# A minibinder against the molybdopterin synthase sulfur carrier subunit

A glycine at the very end of the chain, the residue that carries sulfur in molybdopterin biosynthesis, was the most distinctive feature of this site. The target was the molybdopterin synthase sulfur carrier subunit from Cyanobacteriota, and the binder was a 75-residue minibinder.

Target sequence: MQQSSGSITVRLFAALREQAGWDQRSWPLTSGANALSVWQALGFGDAIPDGTRVAINQEFESPRQQLQQGDELAFLPPISGG

Starting binder: SNLTPEEREAVARFLYAIREMADNAFEQWENGKLSREDAEDIVEFLEPVYDKQKELVRDEEVEERFEEILRIIRQ

Structure prediction before any mutation:
């Protein structure tokens, strides 16, 4: 199987944008990467908290969905306590 | 379109979630708990997310709500 190389675009909203200090950036794509591994690499913790939504190419997806070259990955934290 | 019952339920949950996220961003902005920029960014991101699903189910109330929220926030 050919190893993927390249990059994705990561977008962060609200508190995540504030925590990271940026709202959008190119991010290196590693073999087997998914939203969860990117979340961990960003330093946000071992698990994506309940209420945080993951979107890949503007579709809500499982954090376990494998990423591909050129994907846009967005994390949207919960806005209210319910 | 001809959706199965399972697909119809999933679309309903999706539309509810989309509407809830937009309403929550607007409410938090109104209450001073979310900046205008953050609220606008969230609602603007939800529009294309909705657009990708509208071929399965179109919901004019969701569309009108996005427009209303953005109009008010952008004043």

All structures and outcomes described here were computational predictions, and none was checked by experiment.

At the start, binder helix 1 lay against target R53, F60, L76 and I79. Helix 2 ran from target R17, across the strand surface around F13 and A55, to the loop holding Q58 and E59.

## The target's C-terminal tail

When A25V/Q28D was introduced into the starting design, predicted binding improved. On helix 1, A25 had made no steady contact, whereas V25 packed against target I79. Binder Q28 had only grazed target S80, but D28 hydrogen-bonded to that serine and to the backbone of S80, G81 and G82. Binder N24 and E27 also gained contacts with the tail.

A carboxylate suits exposed backbone amides, and valine offers isoleucine more nonpolar surface than alanine does, so either swap may have helped. Both were carried forward.

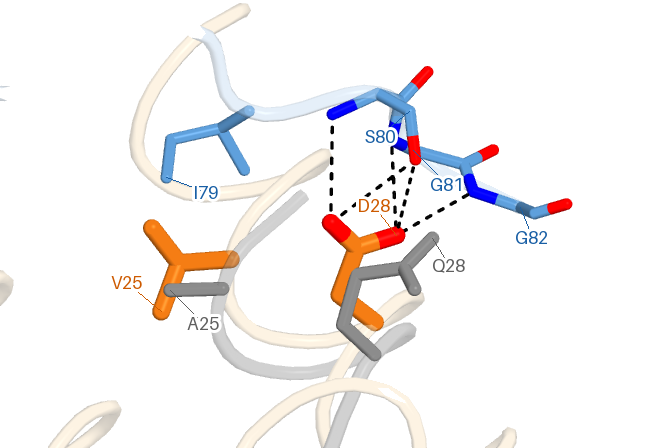
A25V/Q28D beside target I79, S80, G81 and G82, with old side chains in gray, new ones in orange and target residues in blue. Here and below, any dashes link polar atoms that lie close in one sampled model; the discussion ignores those that don't recur across predictions.

## The strand surface around target F13

Per the model, binding after D41V/I42L fell far below that of the best design so far. Binder D41 and I42, on helix 2, had both rested against target F13, and the variant could not be placed reliably. Altered branching may have spoiled the fit around the ring, though the swaps' effects could not be separated.

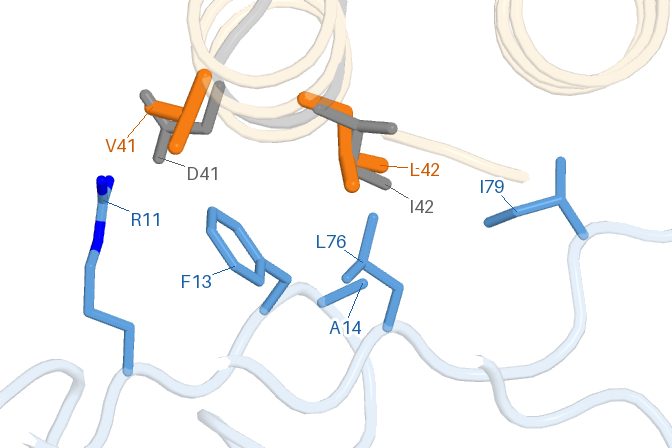
D41V/I42L with target R11, F13, A14, L76 and I79.

D28E/F45I greatly weakened predicted binding. Binder D28 had held the tail, while F45 had nestled among target R11, F13, A55, A74 and L76. No dependable pose emerged. Glutamate might overshoot the tail's backbone, and isoleucine lacks the ring's broad face, so either could have been responsible.

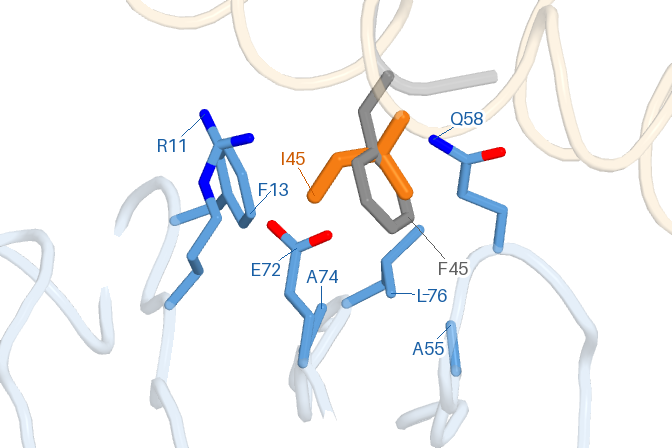
F45I among target R11, F13, A55, Q58, E72, A74 and L76.

When F45Q was introduced alone, predicted binding declined steeply. The model no longer settled on a binding mode. A polar amide was probably a poor substitute for the ring that had covered the largely nonpolar patch of target F13, A55, A74 and L76.

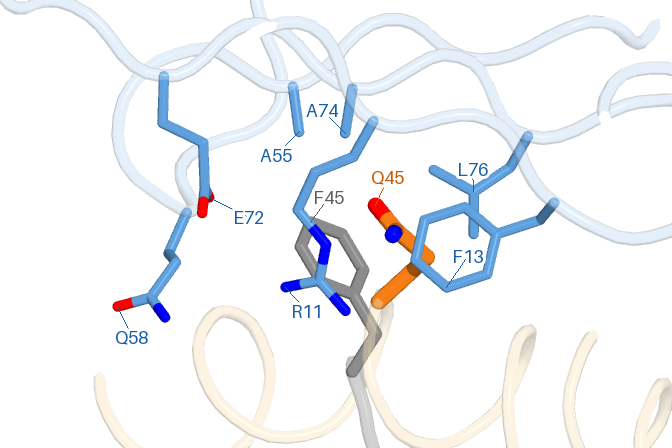
F45Q laid onto the earlier pose, with target R11, F13, A55, Q58, E72, A74 and L76.

## The flanks of the strand surface

Modelled binding after E27R/D41A stayed about level with the best design so far. Binder R27 touched target G81 as E27 had, and A41 kept the contact with target F13, suggesting that neither acid was essential. Binder D28 gained a contact with target I79, and binder K52 a hydrogen bond to the backbone of target N57, without evident benefit. Neither swap was kept.

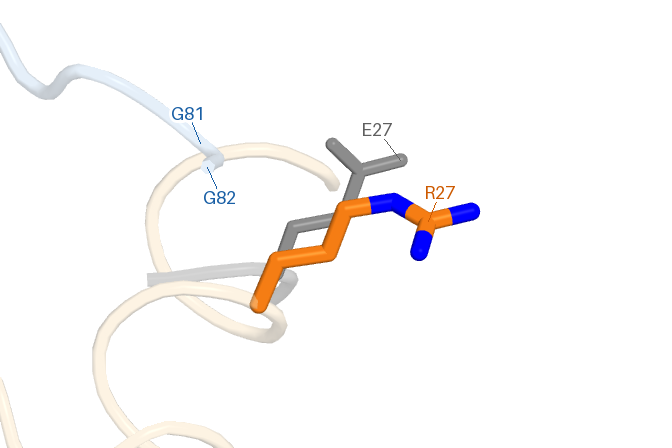
E27R next to target G81 and G82.

D38Y sharply weakened computed binding. Binder D38, on helix 2, had touched target A14 and formed a salt bridge with R17, despite the nearby negative charge of target E18. With tyrosine, the binder's placement became uncertain. Loss of the charge pair, the added bulk or both could account for this.

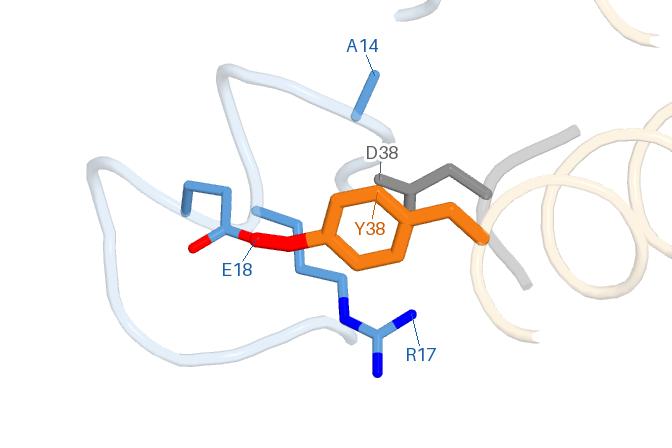
D38Y near target A14, R17 and E18.

When F14L/V49L was introduced, predicted binding held steady. Binder L14 still met target F60, and L49, like valine, lay against target Q58 and F60, although binder K52 lost its contacts with target Q58 and E59. Leucine appeared to be an adequate nonpolar substitute at both positions, but the pair was not retained.

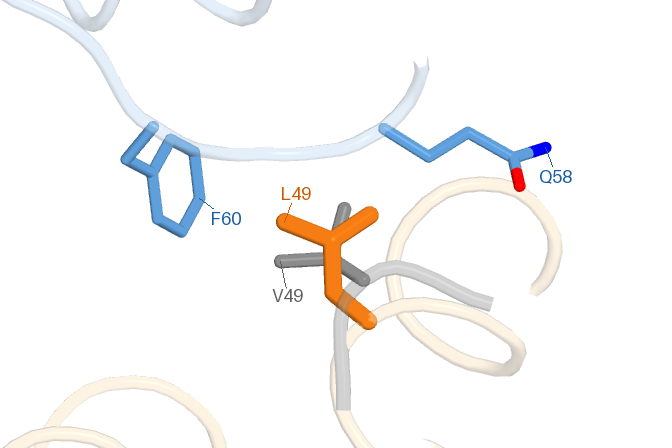
V49L against target Q58 and F60.

According to the model, binding after D41L dropped far below that of the best design so far. The leucine kept the aspartate's contact with target F13 and also reached R17. Elsewhere, binder D28 gained target I79 and binder F45 lost target R11. These small shifts did not readily explain the drop, though a bulky nonpolar group may have been unwelcome beside the charge of target R17.

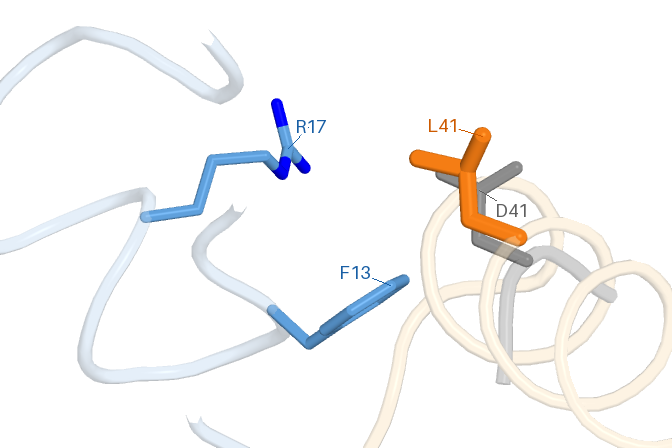
D41L with target F13 and R17.

P48R strengthened predicted binding. Binder P48 had leaned on target Q58, whereas R48 sat near target R11, a like charge. Binder K52 gained a hydrogen bond to the backbone of target N57 but left Q58. Binder N24 lost its hydrogen bond to the backbone of target I79, and binder F45 lost touch with target R11.

The contacts offered no clear reason for the gain. Proline disrupts helical hydrogen bonding, so its removal may have steadied helix 2. The swap joined A25V/Q28D in the best design so far.

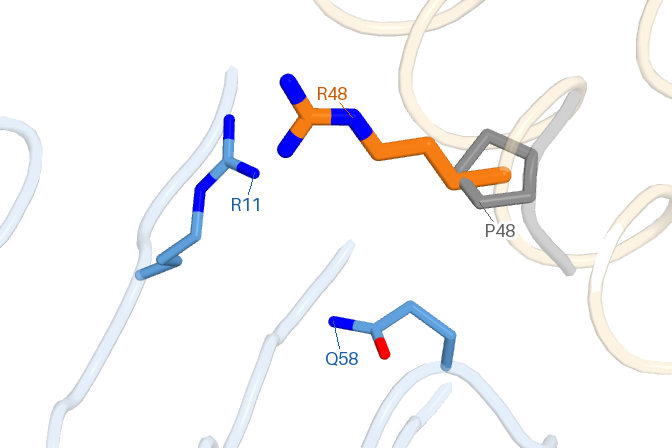
P48R with target R11 and Q58.

## Target F60, F13 and the N57 to E59 loop

When M21F was introduced into this design, computed binding stayed about the same. Binder M21, on helix 1, had contacted target R53 and F60, and phenylalanine extended that reach to L76 and I79. The wider footprint brought no evident advantage, so methionine stayed.

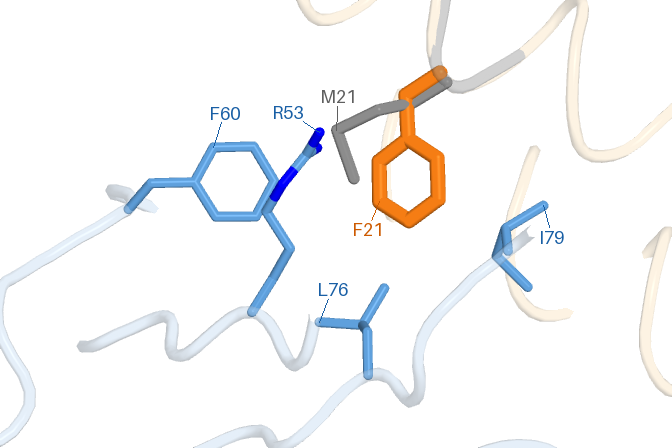
M21F among target R53, F60, L76 and I79.

Per the model, I42K sent binding steeply downward from the best design so far. Isoleucine had packed against target F13, and the lysine variant had no trustworthy pose. The likely cost was placing a charge where a nonpolar side chain had covered the ring.

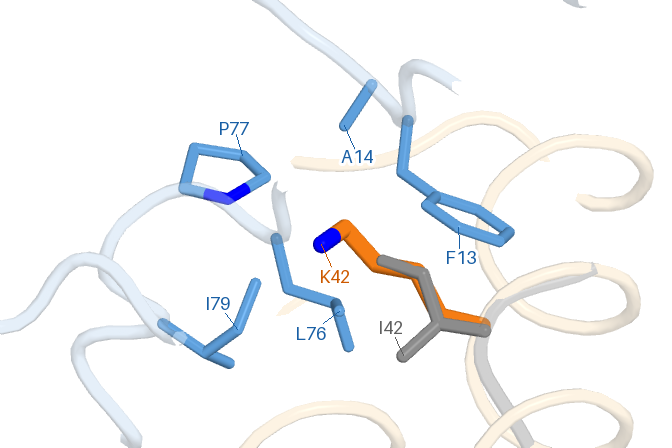
I42K laid onto the earlier pose, with target F13, A14, L76, P77 and I79.

K52R/Q53R left predicted binding essentially unchanged. Binder R52 preserved lysine's contacts with the target N57 backbone and E59, adding packing against Q58 and a salt bridge to E59. Binder Q53 had only brushed target E59, and its replacement found no steady partner. The salt bridge may have been too exposed to water to add much, and the pair was set aside.

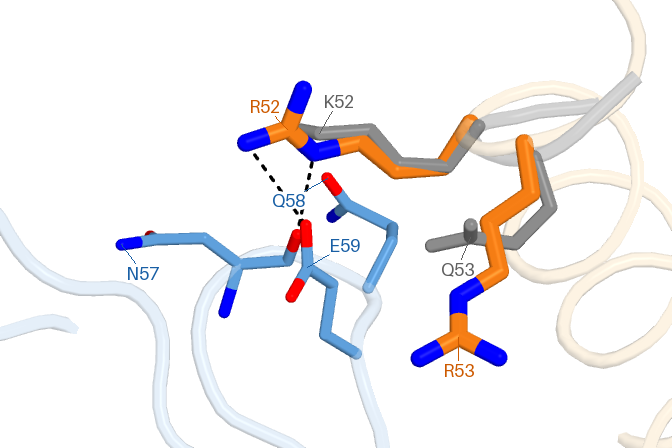
K52R/Q53R beside target N57, Q58 and E59.

When F45D/K52R was introduced, predicted binding declined severely. No reliable complex remained in which to trace contacts. Since K52R had been tolerated in the previous variant, suspicion fell on F45D, which replaced the ring covering target F13, A55, A74 and L76 with a short, charged group.

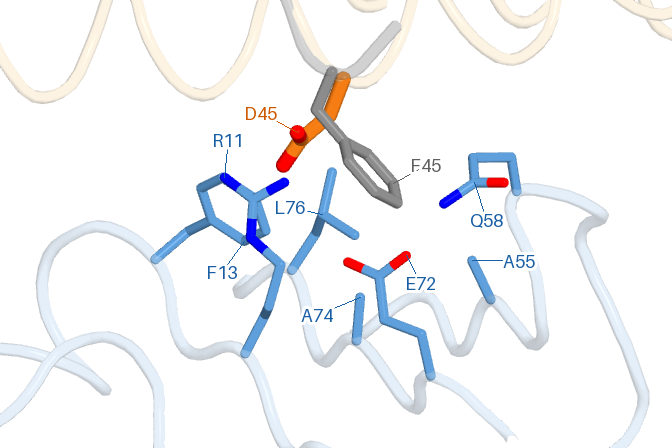
F45D laid onto the earlier pose, with target R11, F13, A55, Q58, E72, A74 and L76.

Modelled binding after V49Y moved far below that of the best design so far. Tyrosine kept valine's contacts with target Q58 and F60 and added E59, which binder K52 no longer touched. Binder R48 gained a salt bridge with target E72. The contacts alone did not explain the loss, but with leucine tolerated earlier, the ring may have been too large to sit comfortably.

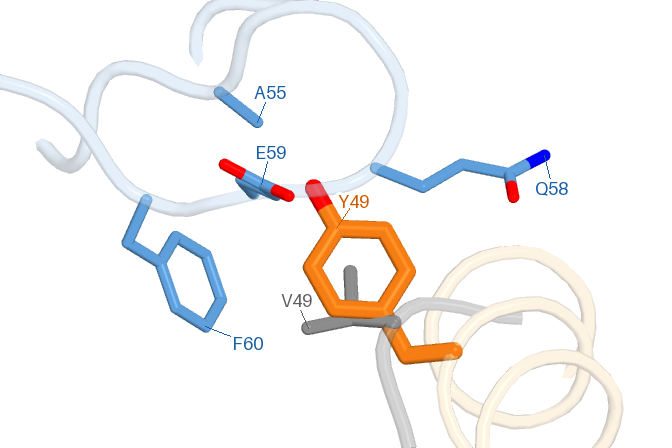
V49Y with target A55, Q58, E59 and F60.

## The tail and the edge of target F13

D28H/V49E greatly weakened expected binding. Binder D28 had touched target I79 and hydrogen-bonded to S80 and G81, while binder V49 had rested on target Q58 and F60. The variant could not be positioned with confidence. Removing the carboxylate from the tail and adding one beside an aromatic ring were both plausible causes.

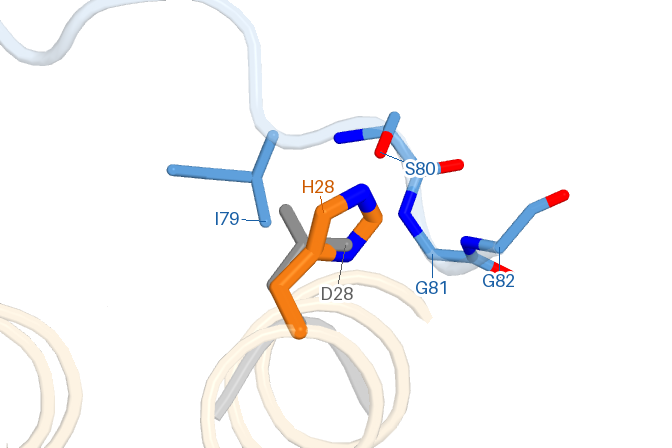
D28H laid onto the earlier pose, with target I79, S80, G81 and G82.

When D41A was introduced alone, predicted binding held steady. Alanine touched target F13 just as aspartate had, suggesting that the earlier D41L penalty came from leucine itself rather than the missing charge. The swap was not kept.

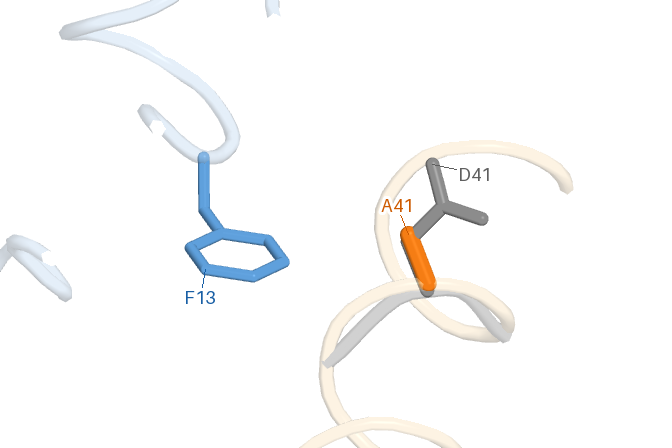
D41A against target F13.

Per the model, binding after E27I/D41E moved neither clearly up nor down from the best design so far. Binder I27 maintained the contact with target G81, and binder E41 the one with target F13. Glutamate's flexible, polar end may have been easier to accommodate than leucine's branched tip. Neither swap was carried forward.

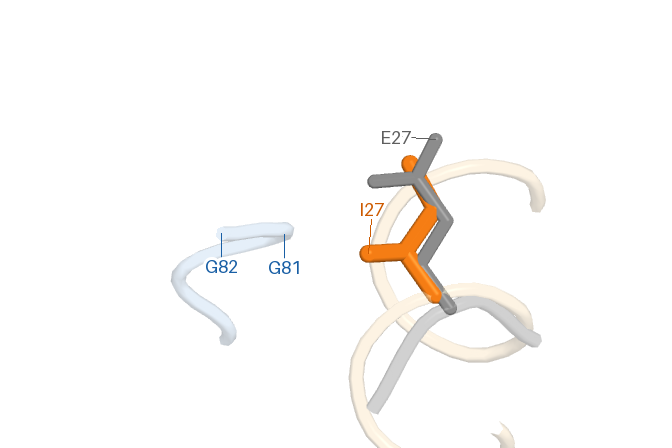
E27I next to target G81 and G82.

## The whole interface

The best design overall carried A25V/Q28D/P48R. It was predicted to bind far better than the start, with a confidently modelled interface.

Final binder: SNLTPEEREAVARFLYAIREMADNVFEDWENGKLSREDAEDIVEFLERVYDKQKELVRDEEVEERFEEILRIIRQ

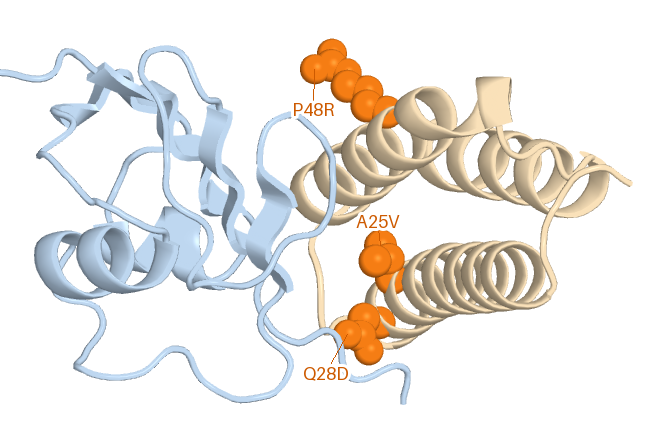
The final complex, with the target in pale blue, the binder in pale orange and side chains that differ from the start as orange spheres.

The predictions favored a nonpolar center on binder helix 2: phenylalanine at 45 over the target's strands, isoleucine at 42 against target F13, and a modest aliphatic side chain at 49 beside target F60. Around it, they favored binder D38 paired with target R17, the combination of binder V25 and D28 along the tail, and arginine over proline at 48. Binder positions 14, 21, 27, 52 and 53 accepted the alternatives tried without gain, and position 41 accepted alanine or either acid. The changes to avoid, according to the model, were polar or charged side chains at 42 or 45, leucine at 41, and tyrosine at 38 or 49.